# Minibinder mutations against a Chromadorea transthyretin-like protein

The surface covered by this binder has two largely hydrophobic parts: a patch of strands and loops with exposed backbone groups, and one face of a helix near the C-terminus. It belongs to a transthyretin-like family protein from Chromadorea, of which the sequence below may represent a single domain.

Target sequence: MLKNFLLLATLIGVCSALDQSYAVKGKLLCGAKPAANVRVKLWEEDSGPDPDDLLAQGYTDSNGDFKLEGGTAELTPIDPIFKVYHDCDDGIKPGSRKVKFGLPKSYITNGKKALKTFDIGVLNLETIFPAEEREMIVSRRRRELDQLIDEAFEGLF

Starting binder sequence: WNYKERQIEKLKIIAKILKKRVPKEDKRQIDFLEYNLDYIEENPDEDDEMTLVIIARTLLELIKKNQ

Modelled complex:
Amino acid sequence: MLKNFLLLATLIGVCSALDQSYAVKGKLLCGAKPAANVRVKLWEEDSGPDPDDLLAQGYTDSNGDFKLEGGTAELTPIDPIFKVYHDCDDGIKPGSRKVKFGLPKSYITNGKKALKTFDIGVLNLETIFPAEEREMIVSRRRRELDQLIDEAFEGLF
Amino acid sequence: WNYKERQIEKLKIIAKILKKRVPKEDKRQIDFLEYNLDYIEENPDEDDEMTLVIIARTLLELIKKNQ
Repeated sequence: MLKNFLLLATLIGVCSALDQSYAVKGKLLCGAKPAANVRVKLWEEDSGPDPDDLLAQGYTDSNGDFKLEGGTAELTPIDPIFKVYHDCDDGIKPGSRKVKFGLPKSYITNGKKALKTFDIGVLNLETIFPAEEREMIVSRRRRELDQLIDEAFEGLF
Repeated sequence: WNYKERQIEKLKIIAKILKKRVPKEDKRQIDFLEYNLDYIEENPDEDDEMTLVIIARTLLELIKKNQ
């Protein structure tokens, strides 16, 4: 009888140790304006046979601010991922574009409630070429990337 | 190297230099950007060039903020 209670207490302790949670916040812009009402998700990606888990989702507010918190029970450390489904400069329908960011594992909480919130800071989602023909999008995006990199180097020196 | 790998290398150089010149709060954001440069290399995706534009823009904005 006493051994059965000890086994049950051990199993309960192991189940609680499987809980992992994460909290993320930030601000999204669309150019000079807030990226308001933008869909955001917090995922856990597994490299193993288990399917990826949606931990939380929501929308940015009128200021482009968001905060997401969620958790799951997993045997291995979770791989937290932040996804944004945006239509910033939405001349390129159909479909929202997805952007994903890996989140630092050091902000994972062992437990159901996140004790730390990772702050992404401010991210600007602006696409350069609204309403552009899709055949030109890749070359224009690369041109913007090149220009931003060149300007960054100029700013440093 | 392909185009994406070359741009990632340039962004890592920019991030490393800039991190030495910014306040602690901005250092944490640059660490996040560096983490994602490594993440893209390890987990290539078709939308990575959009992510790189966002990273580059964020670095440039941090440069301008701290001039």

The binder has 67 residues and three helices. Helix 1 lies against target I149, F153 and L156 on the C-terminal helix. Helix 2 covers target F101 to P104, along with F118 and I120. Helix 3 spans both parts, reaching V99, F101 and L125 on one side and L148 and A152 on the other.

All structures and binding effects described here are computed predictions, and none is an experimental measurement. Mutations are always in the binder. Each variant is built on and compared with the reference, meaning the best design up to that point.

## I14L/N36S

With I14L/N36S, the modelled interaction gets weaker, and the starting design remains the reference. In helix 1, I14 touches target I149, A152, F153 and L156, whereas leucine, which branches farther from the backbone, misses L156. Nearby binder L18 also loses L156. In helix 2, the shorter serine keeps the hydrogen bond that N36 makes to the target G102 backbone and still touches F101, but no longer packs against G102. Looser packing at either site could be responsible, and the pair does not separate them.

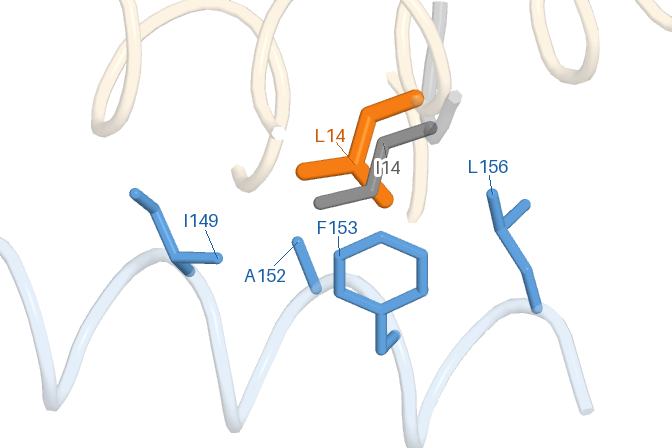
I14L with target I149, A152, F153 and L156, showing the old side chain in gray, the new one in orange and target residues in blue. Here and below, any dashes link polar atoms that lie close in one sampled model; the text counts only contacts that most of the models share.

## Q29T/V53T

Q29T/V53T is expected to enhance affinity and becomes the reference. In helix 2, Q29 hydrogen-bonds to the backbone of target I120 and V122, and threonine keeps only the V122 bond. In helix 3, V53 lies against target E144 and L145, while the similarly sized but more polar threonine touches T127 instead.

Elsewhere, binder R28 gains a salt bridge with target D119 and binder F32 reaches L123, although binder R57 loses its salt bridge with E144. This suggests a small resettling of the interface, for which neither mutation can be credited alone.

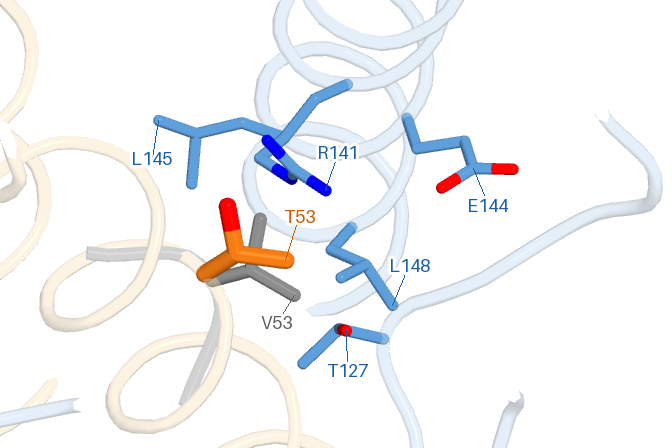
V53T with target T127, R141, E144, L145 and L148.

## R28K

The predicted effect of R28K is positive, so lysine is carried forward. In helix 2, arginine forms a salt bridge with target D119 and touches G121. Lysine keeps the positive charge and the salt bridge, though it misses G121 in this model. Both residues suit the acidic loop, and the contacts offer no clear reason for the gain.

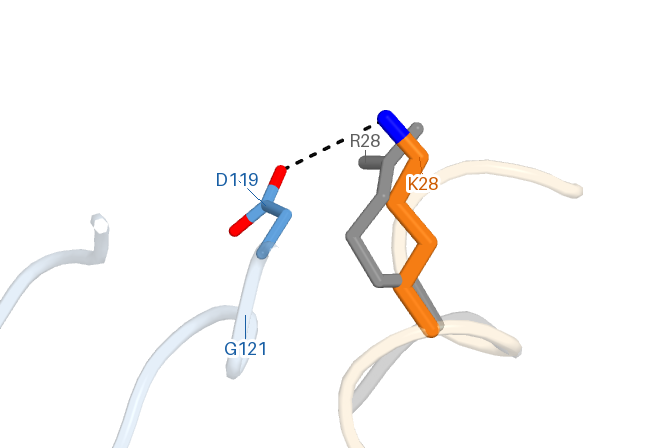
R28K beside target D119 and G121.

## F32N

F32N is expected to reduce affinity and is not kept. The phenylalanine, in helix 2, sits among target F101, L103, F118, I120 and L123. Asparagine retains F118 and I120 and adds a hydrogen bond to the I120 backbone, but loses the rest of the cluster. A small polar amide probably leaves too much of this hydrophobic hollow unfilled for the new bond to compensate.

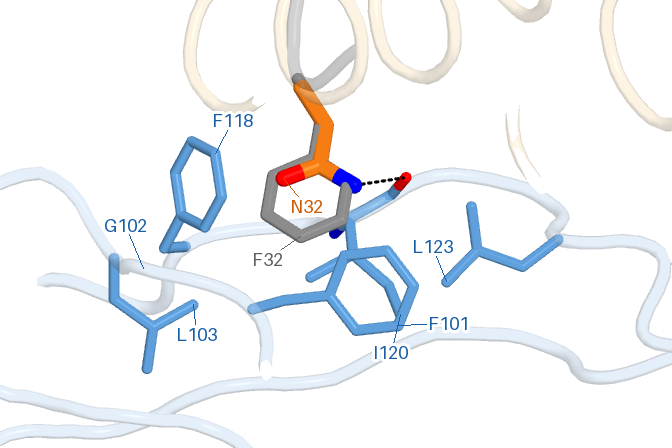
F32N among target F101, L103, F118, I120 and L123.

## M50F

The modelled interaction gets much weaker with M50F, so methionine stays. M50, early in helix 3, touches target R141 in the reference. Phenylalanine keeps that contact and adds R97, so lost contacts at this position do not explain the result. A rigid ring may be harder to accommodate here than a flexible methionine chain.

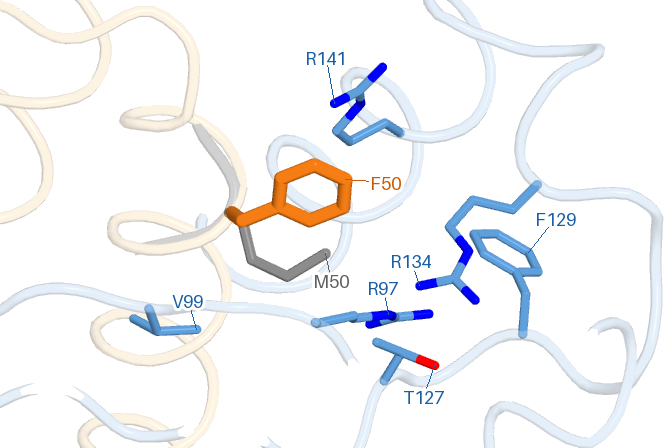
M50F with target R97, V99, T127 and R141.

## T51V

T51V leaves predicted affinity about the same, and the reference keeps threonine. T51, in helix 3, rests on target V99 and F101, while valine touches only F101. Valine has nearly the same shape, with a methyl in place of the hydroxyl, which suggests that the hydroxyl is dispensable.

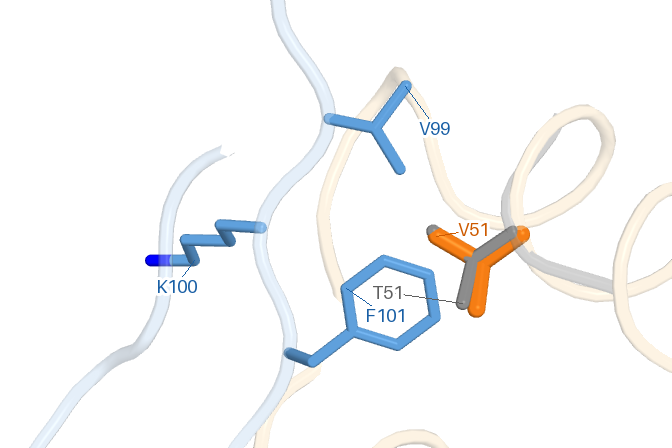
T51V against target V99, K100 and F101.

## T51D

For T51D the predicted effect is strongly negative, and the mutation is dropped. The variant yields no reliable bound arrangement, so its contacts cannot be compared with those of threonine. One plausible cause is the cost of burying a charged carboxylate against the nonpolar side chains of target V99 and F101.

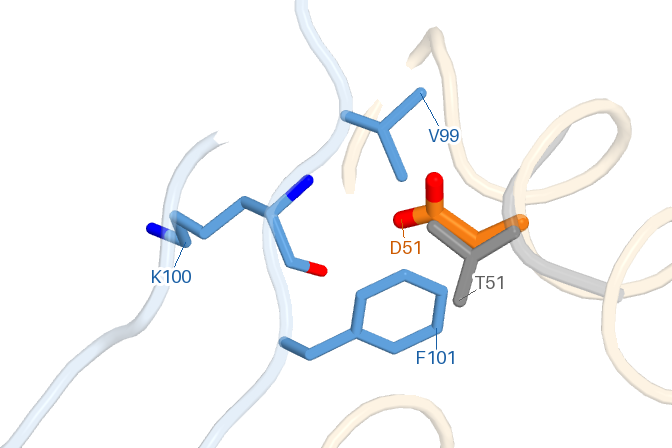
T51D at the site formed by target V99, K100 and F101.

## T51I

T51I is expected to reduce affinity sharply and is also set aside. Isoleucine touches target V99 and F101 just as threonine does. Farther along helix 3, binder R57 loses its packing on target L148 and regains its salt bridge with E144, while binder E61 gains a hydrogen bond to N124.

These contacts do not account for so large a drop. Since valine is tolerated, the extra carbon of isoleucine may crowd the site and shift the helix. Together, the substitutions at position 51 point to a need for a small, uncharged side chain.

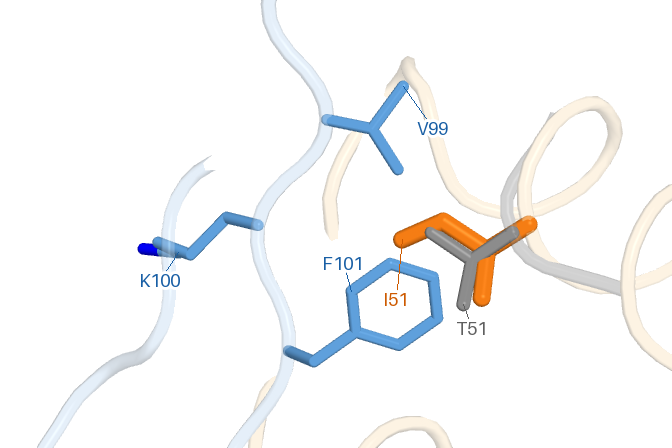
T51I against target V99, K100 and F101.

## Y35F

Y35F makes the modelled interaction stronger and joins the reference. In helix 2, either ring lies along target G102, L103 and P104. Removing the hydroxyl costs a hydrogen bond to the L103 backbone, while binder M50 picks up a contact with target V99. The ring packing seems to be what matters here. A hydroxyl must give up bound water on entering an interface, and its hydrogen bond may not repay that cost.

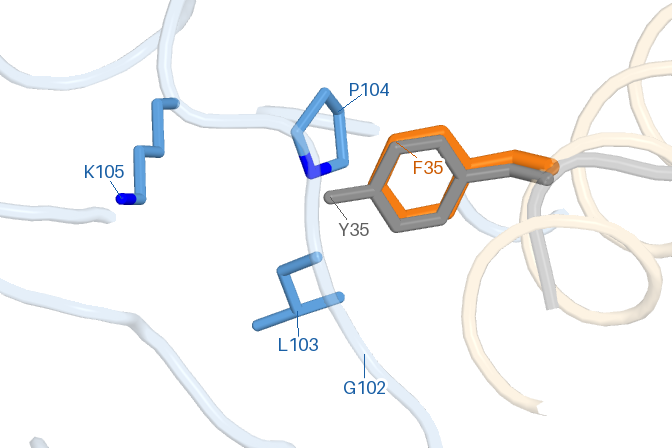
Y35F alongside target G102, L103, P104 and K105.

## Q67R

Predicted affinity hardly changes with Q67R, which is not adopted. Q67, the binder's C-terminal residue, hydrogen-bonds to the backbone of target G155, whereas arginine only grazes G155. A bond made by a potentially mobile chain end probably contributes little.

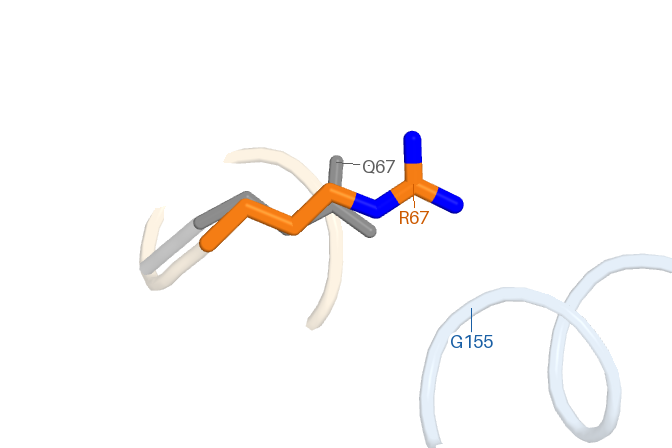
Q67R near target G155.

## K28P

K28P has a large negative predicted effect, and lysine is retained. In this reference, K28 touches target D119 and G121 and forms the salt bridge with D119. Proline loses all of this and merely brushes F118. Binder T29 shifts its hydrogen bond from the target V122 backbone to that of I120, and binder T51 loses a bond it has been making to the K100 backbone.

The missing charge is one likely cause. Proline also restricts the backbone and lacks an amide hydrogen, so it may disturb helix 2 as well.

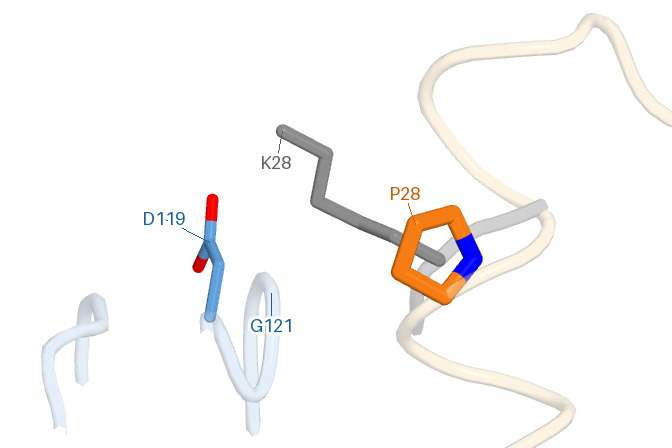
K28P beside target D119 and G121.

## I13T

The predicted effect of I13T is essentially neutral, and isoleucine stays. Both side chains touch target F153 from helix 1. Binder K10 and I14 also cover that ring, which may be why position 13 tolerates a smaller, more polar residue.

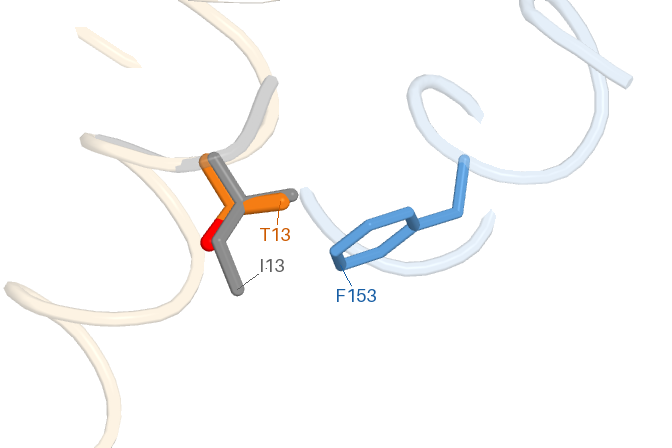
I13T next to target F153.

## Q67H

With Q67H, the modelled interaction is about as strong as before, so the reference is unchanged. Like arginine, histidine gives up the hydrogen bond to the target G155 backbone and makes only glancing contact. This supports the view that the terminal bond matters little.

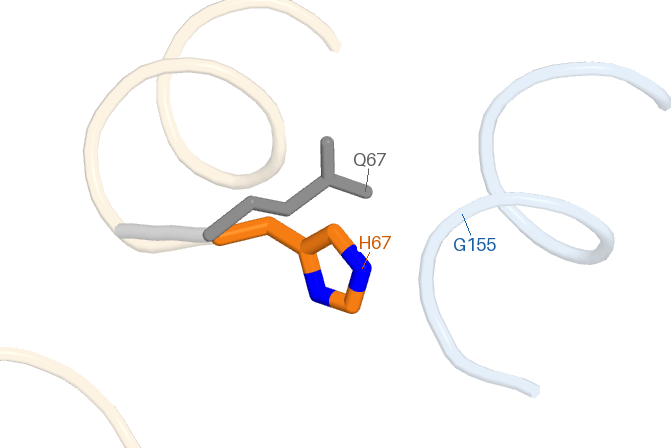
Q67H near target G155.

## F32Y

F32Y is expected to leave affinity roughly unchanged and is not carried forward. Tyrosine keeps the ring's contacts with target F101, L103, F118, I120 and L123, and adds a hydrogen bond to the G102 backbone. Set beside F32N, this suggests that filling the hollow counts for more than adding a polar bond within it.

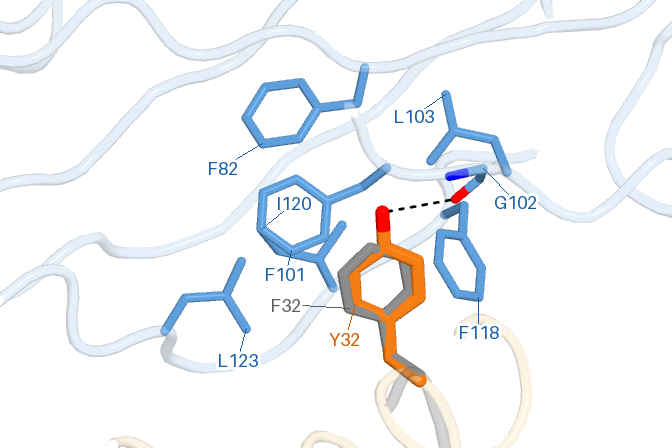
F32Y among target F101, G102, L103, F118, I120 and L123.

## N36Q

The modelled interaction weakens with N36Q, so asparagine stays. Glutamine preserves the contact with target F101 and the hydrogen bond to the G102 backbone, and also packs against G102. Other helix 2 contacts fall away, however: binder K28 loses target G121, F32 loses L103, and Y39 loses I81. The longer side chain may keep its bond only by nudging the helix out of position.

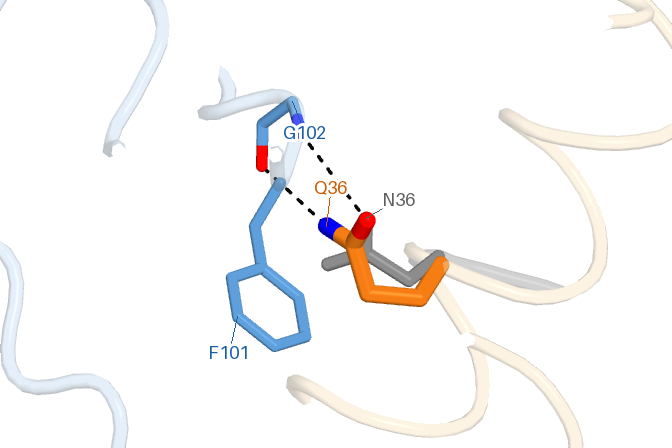
N36Q with target F101 and G102.

## K28R

K28R makes no appreciable difference to predicted affinity, and lysine remains in the reference. Arginine reproduces the contacts with target D119 and G121, including the salt bridge. The earlier advantage of lysine does not reappear in this background, which now includes Y35F. The case for a positive residue here is therefore firmer than any preference between the two.

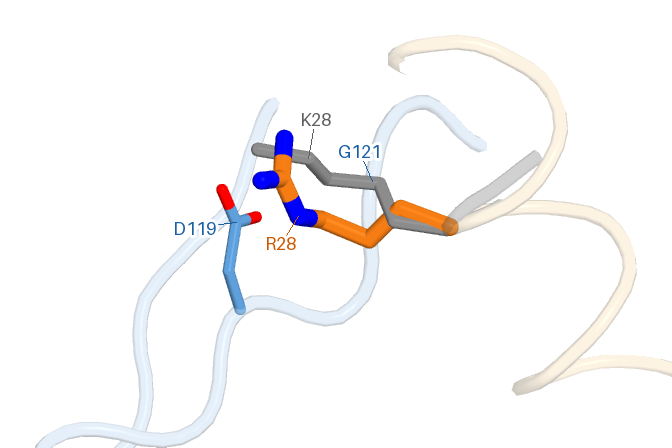
K28R beside target D119 and G121.

## I63V

Predicted affinity holds about level with I63V, which is not taken up. From the end of helix 3, valine reaches target A152, G155 and L156 just as isoleucine does. The smaller hydrophobic side chain appears sufficient to cover this end of the target helix.

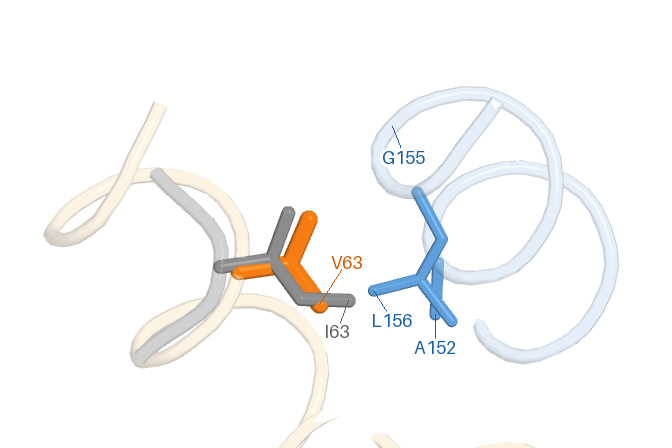
I63V against target A152, G155 and L156.

## Y3L

Y3L is expected to enhance affinity, and the variant becomes the reference. Y3, at the beginning of helix 1, packs against target R142 and D146 and hydrogen-bonds to both D146 and the R142 backbone. Leucine has no persistent contact with the target, but binder Q7 now hydrogen-bonds to D146.

The gain evidently does not come from leucine touching the target. Removing the ring may free D146 for Q7, or leucine may better support the binder's helix, but the contacts do not settle this.

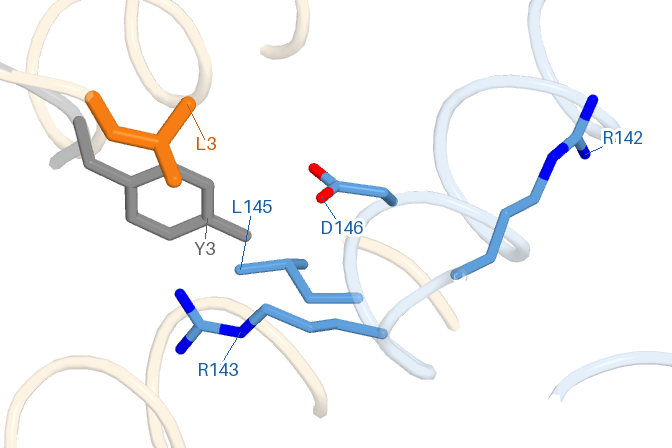
Y3L with target R142, R143, L145 and D146.

## F35Y/I54F

The predicted effect of F35Y/I54F is strongly negative, and neither mutation is kept. Tyrosine restores the hydrogen bond to the target L103 backbone. In helix 3, I54 fits against target V99, F101, L125 and T127, whereas phenylalanine keeps only F101 and adds L123. Binder T29 loses its bond to the target V122 backbone, F32 loses L123, and M50 loses V99. New polar contacts from binder Y39 to target D79 and from binder D47 to target K98 do not make up the difference.

The bulky ring at position 54 may disrupt the core of the interface. However, tyrosine at position 35 is already disfavored in an earlier background, and I54F is never tested alone, so their shares of the loss are uncertain.

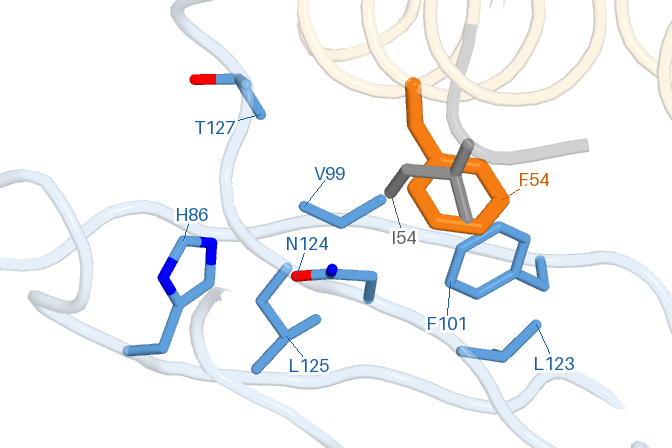
I54F with target V99, F101, L123, L125 and T127.

## The resulting design

The best design overall carries Y3L/R28K/Q29T/Y35F/V53T. Its modelled interaction is much stronger than that of the starting binder, and its interface is predicted with confidence.

Final binder sequence: WNLKERQIEKLKIIAKILKKRVPKEDKKTIDFLEFNLDYIEENPDEDDEMTLTIIARTLLELIKKNQ

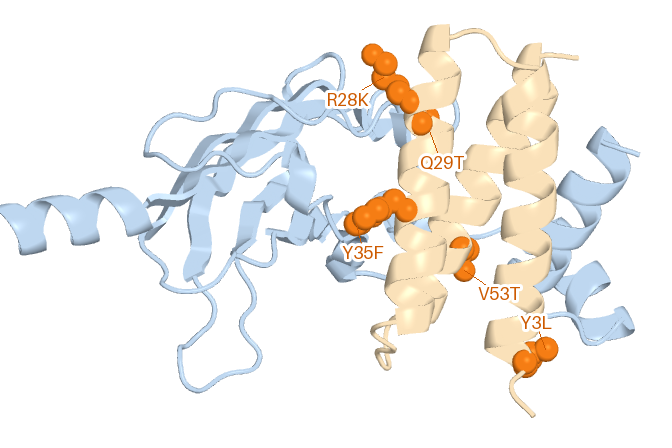
The whole final complex, with the target in pale blue, the binder in pale orange and side chains that differ from the start as orange spheres.

## What the predictions favor on this target

On the strand and loop patch, the predictions favor close hydrophobic packing around target F101. Binder position 32 needs an aromatic ring, either phenylalanine or tyrosine, and position 35 does better with phenylalanine. Position 51 needs a small, uncharged residue such as threonine or valine. Methionine at 50 and isoleucine at 54 are the supported choices beside target V99.

The favored polar contacts are lysine or arginine at binder position 28 facing target D119, and asparagine at 36 bonding to the G102 backbone. Threonines at 29 and 53 are supported as a pair. Along the target's C-terminal helix, the models retain nonpolar contacts from binder L11, I14, I17, L18, L52 and L60, although none is tested alone. Positions 13, 63 and 67 tolerate the substitutions tried, and leucine is preferred to tyrosine at position 3.

The predictions argue against proline at 28, asparagine at 32, glutamine at 36, aspartate or isoleucine at 51, and phenylalanine at 50 or, less certainly, at 54. Across this surface, a side chain's fit is a better guide to predicted affinity than an added hydrogen bond.